Designing a nanobody against the Leptospira MaoC-like protein

Target, the MaoC-like protein from Leptospira: MKENDAFEEEVIFSQEDVRKYADMSGDYNPIHFDSEYTKKTIFKFPIMHGLIGASAFSRILGTIFPGEGTIYRKQSLNFIQPMFVEQKYKVILKIMEIDSIKGSARIETKIINLEGSVVLSGEAIVYNEKFKFG

Starting nanobody, numbered sequentially along its chain: QVQLQESGGGLVQAGGSLRLSCAASGSLSSINVFGWYRQAPGKLRELVAAILNPTTTNYADSVKGRFTISRDNAKNTVYLQMNSLKAEDTAVYYCNANTLSWFDGEEYWGQGTQVTVSS

This is the structural model for those sequences.
């Protein structure tokens, strides 16, 4: 793997994913569930917990790109637009910098909607043996 | 800047139908959600219907089954099909569009179109 290598994947989240996250985290904020509540907001619809979108970065880093053996050190996140269930998004990871001595990489992590607008941005710093010497 | 222009309002007998249109112009690439609101004299403006995409819509309980919101992205137009109209549907109807952002979303409104339902 080398600098400027990139990975992208389409994702769709479900209301069941939202329910599972709330059950695990305790975050039952009505903004994520209650249609009558959200009709009174500029969103007009329930929105996803922002960290559910970010969970796609963790999955891809740990299972695909760079994959097995990846250890998270840091993740920054900017929540730019709400995400909605049953909508297509594109998750994009790009290797910005490799430290081949330490086996670490700085990876740009973002999600865009189908119109091309960024909805979630940030950066991961990860370890994997795949980054060492090469 | 986005501009919204409603059309299709007017006088109609109870039980009748009207189709409202909202033509959007300007910098449209960032618009995520459209809605129709209505305001009767002396009442607060209320959401009637909203559309995110063709399969994701939301309606006020008072209009479910009678009104249908739809969107034609090629024409940059949003529609409200209003069937089985009742006197209580009499109001000024406003088109609304939002750019969605956690903190700095922009909201646009049309000037409104009068719908009057006679009994």

All structures and binding outcomes here are computed predictions, not laboratory measurements.

Q: The first round combines N58H in the binder's CDR2 with N96H and N98A in CDR3. What happens?

A: The design ranks far worse, so the start remains the parent. Binder Asn96 and Asn98 originally hydrogen-bond to target Lys44, and Asn58 to its backbone. Disrupting this network may be responsible, but the variant cannot be placed reliably and no single change can be blamed.

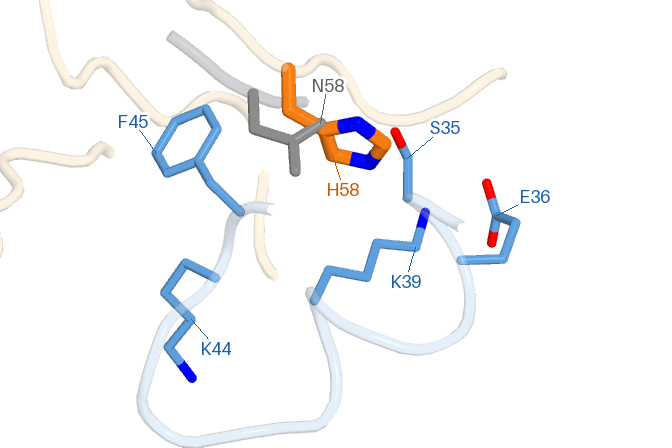
N58H near target Lys39, Lys44 and Phe45, with the old side chain gray, the new one orange and target residues blue. These views use one predicted model apiece and draw its polar contacts as dashes; the discussion ignores those that don't recur across predictions.

Q: What does G105P in CDR3 do?

A: Predicted affinity stays about level, and the parent is kept. Proline rests against target Ile42, where glycine has no steady contact, but this brings no clear benefit.

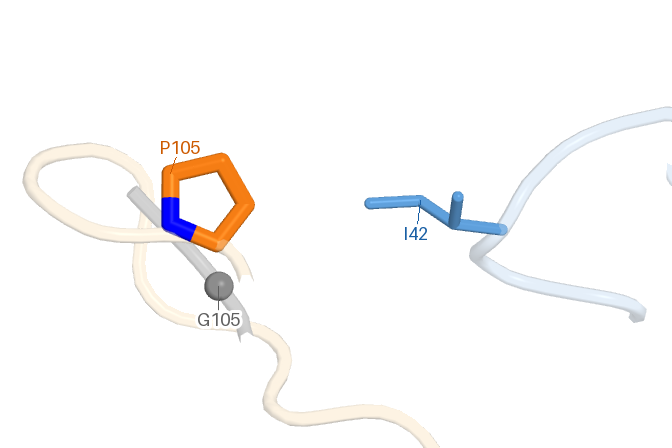
G105P beside target Ile42.

Q: How does N98A fare alone?

A: The modelled interface improves, making this the parent. Binder residue 98 trades its hydrogen bond to target Lys44 for nonpolar contact with Ile42. Binder Glu107 also reaches that isoleucine and forms a salt bridge with the lysine, which probably outweighs the lost bond.

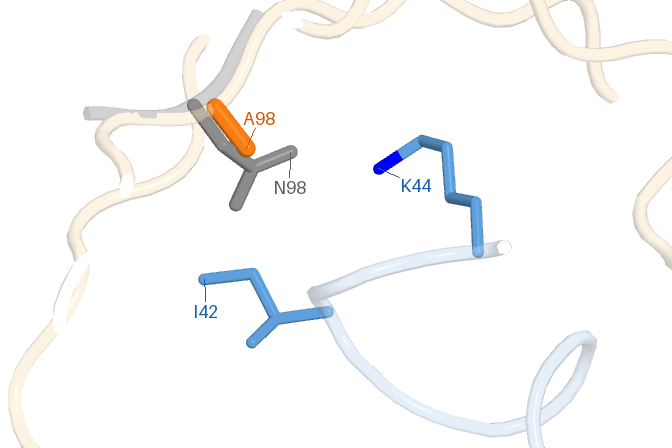
N98A with target Ile42 and Lys44.

Q: What follows from S29H in CDR1 with A50M in CDR2?

A: Binding becomes far less likely, by the model, and both are dropped. Binder Ser29 only grazes the target, whereas Ala50 sits against target Lys44 and Phe45. Methionine may be too bulky there, though without a reliable pose or separate tests this is uncertain.

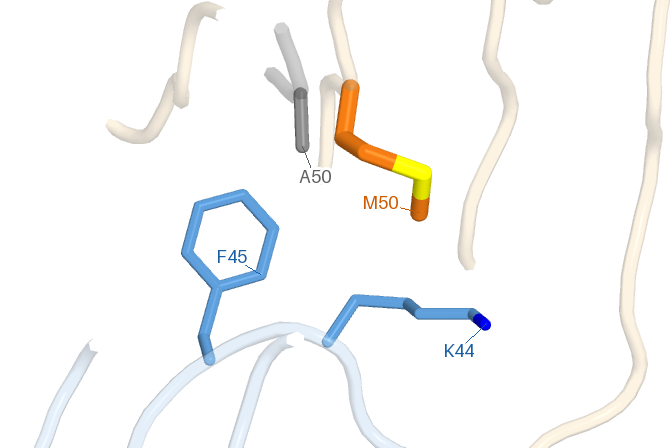
A50M with target Lys44 and Phe45.

Q: How do W102Y and E106R, both in CDR3, affect the design?

A: Predicted affinity increases, and both carry forward. Tyrosine keeps tryptophan's contacts along target Phe79 to Pro82, gives up Ile47 and Gly50, and restores a backbone hydrogen bond to Ile80 seen in the starting design. The smaller ring may seat the loop better. Binder residue 106 only brushes target Ile42 either way, but its charge reversal could also contribute.

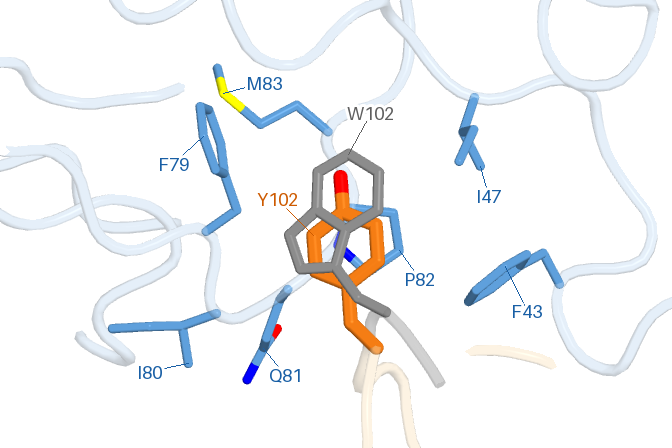
W102Y with target Phe79, Ile80, Gln81 and Pro82.

Q: What about P54S in CDR2 with T99K and G105P in CDR3?

A: This design ranks better and becomes the parent. The changed residues explain little: binder residue 54 loses a faint contact with target Gln87, while binder residues 99 and 105 still skim target Ile42. The benefit may come indirectly through loop shape, since binder Tyr102 now meets target Phe43 and binder Phe103 meets target Ile80.

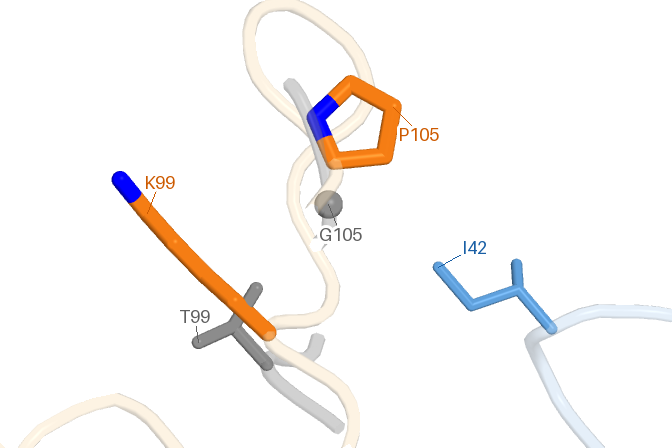
T99K and G105P near target Ile42.

Q: L52D puts a charge in CDR2. What is the result?

A: The modelled interface deteriorates, so leucine stays. It lies against target Phe45, Phe84 and Gln87. Aspartate keeps the first and hydrogen-bonds to the last, but loses Phe84. A carboxylate probably suits this aromatic patch poorly, despite new hydrogen bonds elsewhere.

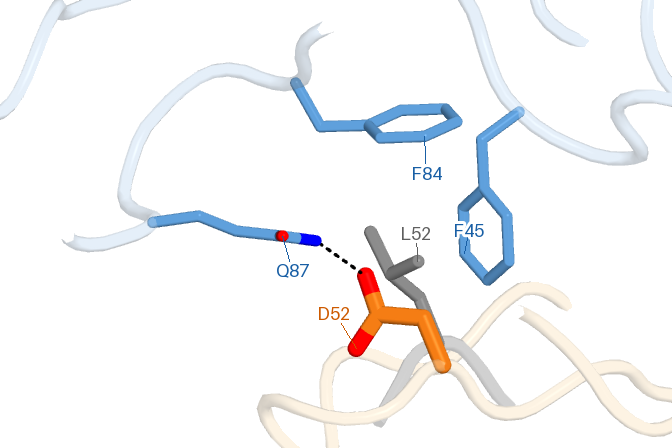
L52D with target Phe45, Phe84 and Gln87.

Q: What comes of N53D in CDR2 with S101L and P105D in CDR3?

A: Predicted affinity decreases, and the parent stands. Binder Asp53 retains the hydrogen bond to target Gln87, while the new residues at 101 and 105 make firmer contact with target Gln81 and Ile42, respectively. Binder Phe103 leaves target Ile80. These contacts do not clearly explain the decline.

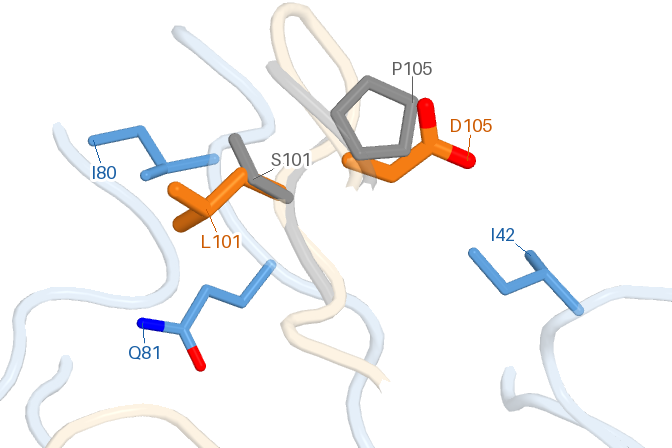
S101L and P105D with target Ile42, Ile80 and Gln81.

Q: How does the design respond to T55G in CDR2 and F103E in CDR3?

A: It is more likely to bind, by the model, and becomes the parent. Threonine's light touch on target Gln87 and phenylalanine's contact with target Ile80 both vanish, and binder Asn53 and Thr56 also lose contacts. However, binder Asn32 gains a hydrogen bond to target Gln81, and binder Tyr37 gains one to target Lys44. The nanobody may be settling into a better position.

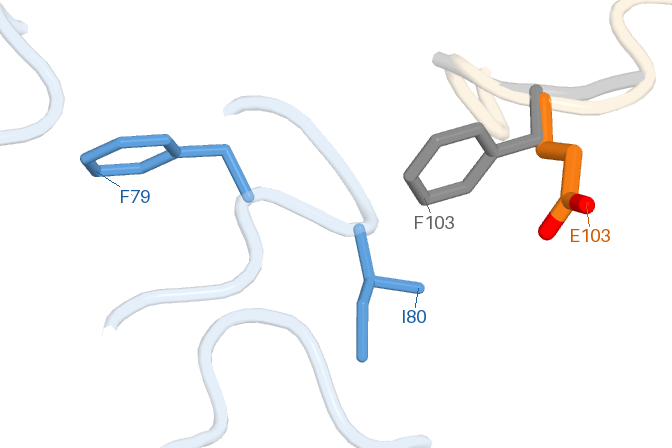
F103E near target Phe79 and Ile80.

Q: N32Q and V33I each enlarge a CDR1 side chain by one carbon. What happens?

A: The pair ranks worse and is discarded. Glutamine preserves the hydrogen bond to target Gln81, and isoleucine preserves contact with target Lys44 and Phe45. Crowding is possible, but the contacts reveal no cause.

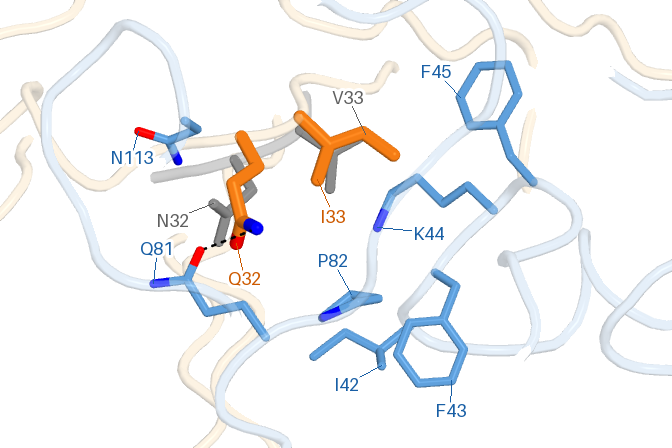
N32Q and V33I with target Lys44, Phe45 and Gln81.

Q: What is the effect of G35Y in CDR1 with E107V in CDR3?

A: Predicted affinity decreases sharply, and neither is kept. Valine loses glutamate's salt bridge to target Lys44 and its contact with Ile42. Tyrosine presses against that lysine, which glycine hardly reaches, and hydrogen-bonds to the isoleucine's backbone. Meanwhile, binder Val33 loses its contacts and binder Tyr37 its hydrogen bond. Added bulk, lost charge or both probably disrupt the lysine's pocket.

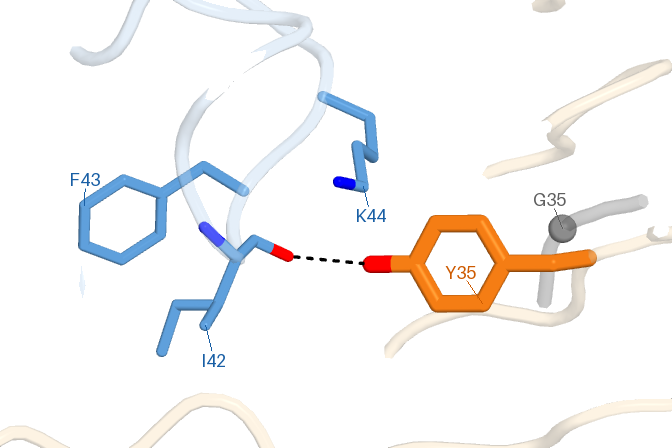
G35Y with target Ile42, Phe43 and Lys44.

Q: What does N58T do in CDR2?

A: The ranking is essentially unchanged, as is the parent. Threonine still lies against target Lys39 and Phe45 but lacks asparagine's bond to the Lys44 backbone. Binder Thr56 regains contact with target Phe45.

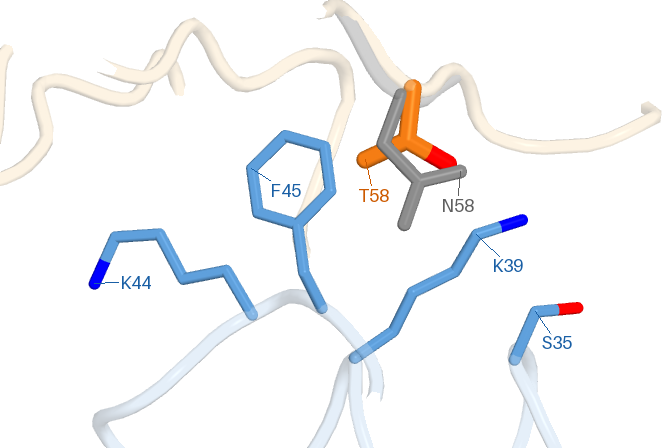
N58T with target Lys39, Lys44 and Phe45.

Q: And N58L at the same position?

A: Predicted affinity holds roughly steady, and asparagine stays. Leucine also keeps contact with target Lys39 and Phe45 without the hydrogen bond, suggesting that this bond is dispensable.

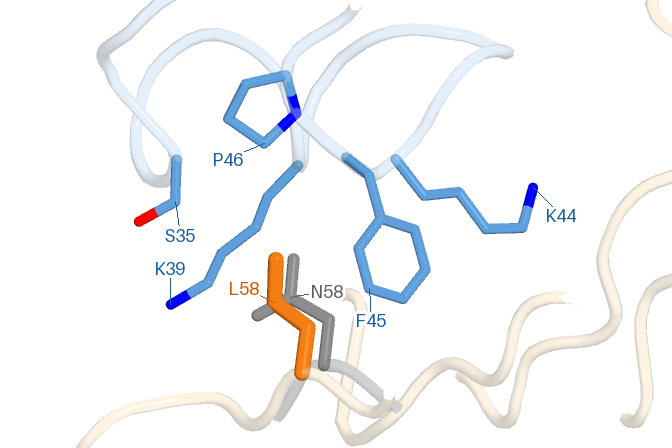
N58L with target Lys39, Lys44 and Phe45.

Q: How does L100V in CDR3 fare?

A: The modelled interface deteriorates, so the change is dropped. Leucine spans target Ile42, Phe43, Pro82 and Phe84, while valine reaches only Phe43 and Pro82. This hydrophobic surface appears to need the longer side chain.

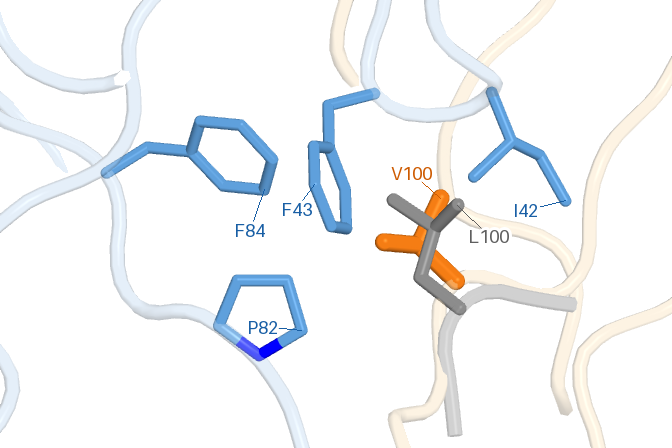
L100V with target Ile42, Phe43, Pro82 and Phe84.

Q: What happens when V33I in CDR1 accompanies S101M in CDR3?

A: The design is less likely to bind, by the model, and the parent remains. Isoleucine keeps valine's contacts with target Lys44 and Phe45, and methionine, like serine, only grazes the target around Ile80 and Gln81. Binder Tyr102 loses target Phe43, perhaps reflecting a shifted loop, but neither change is isolated.

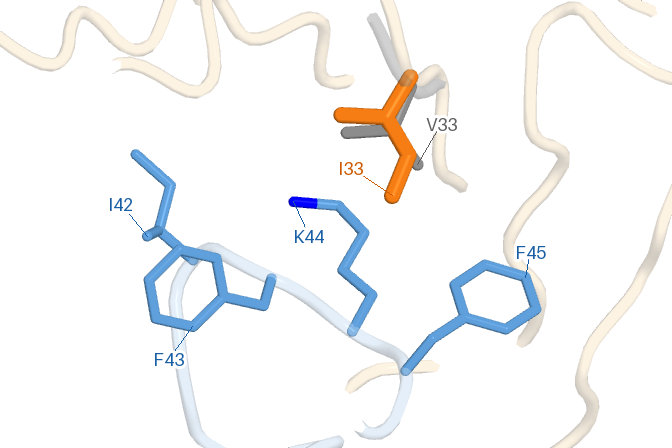
V33I with target Phe43, Lys44 and Phe45.

The best design comes from round nine and carries P54S, T55G, N98A, T99K, W102Y, F103E, G105P and E106R. It ranks far better than the start, with a confidently predicted interface.

Final nanobody: QVQLQESGGGLVQAGGSLRLSCAASGSLSSINVFGWYRQAPGKLRELVAAILNSGTTNYADSVKGRFTISRDNAKNTVYLQMNSLKAEDTAVYYCNAAKLSYEDPREYWGQGTQVTVSS

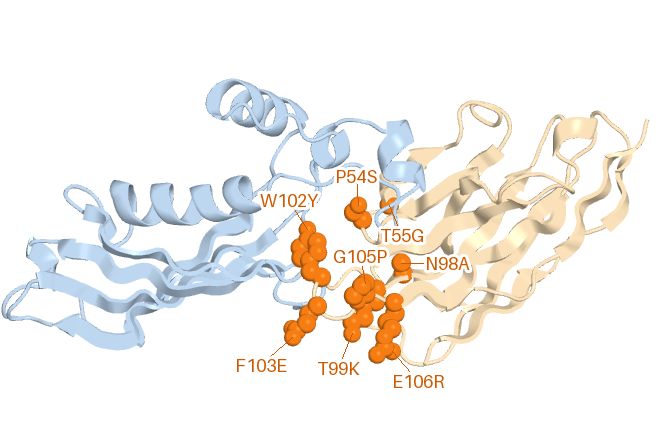
The final complex, with the target pale blue, the binder pale orange and side chains that differ from the start as orange spheres.

The predictions favor a binder that surrounds target Lys44, with hydrogen bonds from binder Tyr37 and Asn96, a salt bridge from Glu107, and compact nonpolar walls from Val33 and Ala50. Nearby, alanine suits binder position 98 better than asparagine. Binder positions 52 and 100 favor leucine, which reaches across the hydrophobic surface around target Phe84. An aromatic residue at binder position 102, here tyrosine, covers target Phe79 to Pro82 and pairs with the Ile80 backbone. Binder position 58 is more tolerant, accepting asparagine, threonine or leucine.

On the binder, the predictions argue against aspartate at 52 and a shorter side chain at 100. Less certainly, because these changes come in combinations, they also argue against enlarging residues 33, 35, 50 or 101, replacing Asn96, or removing the negative charge at 107.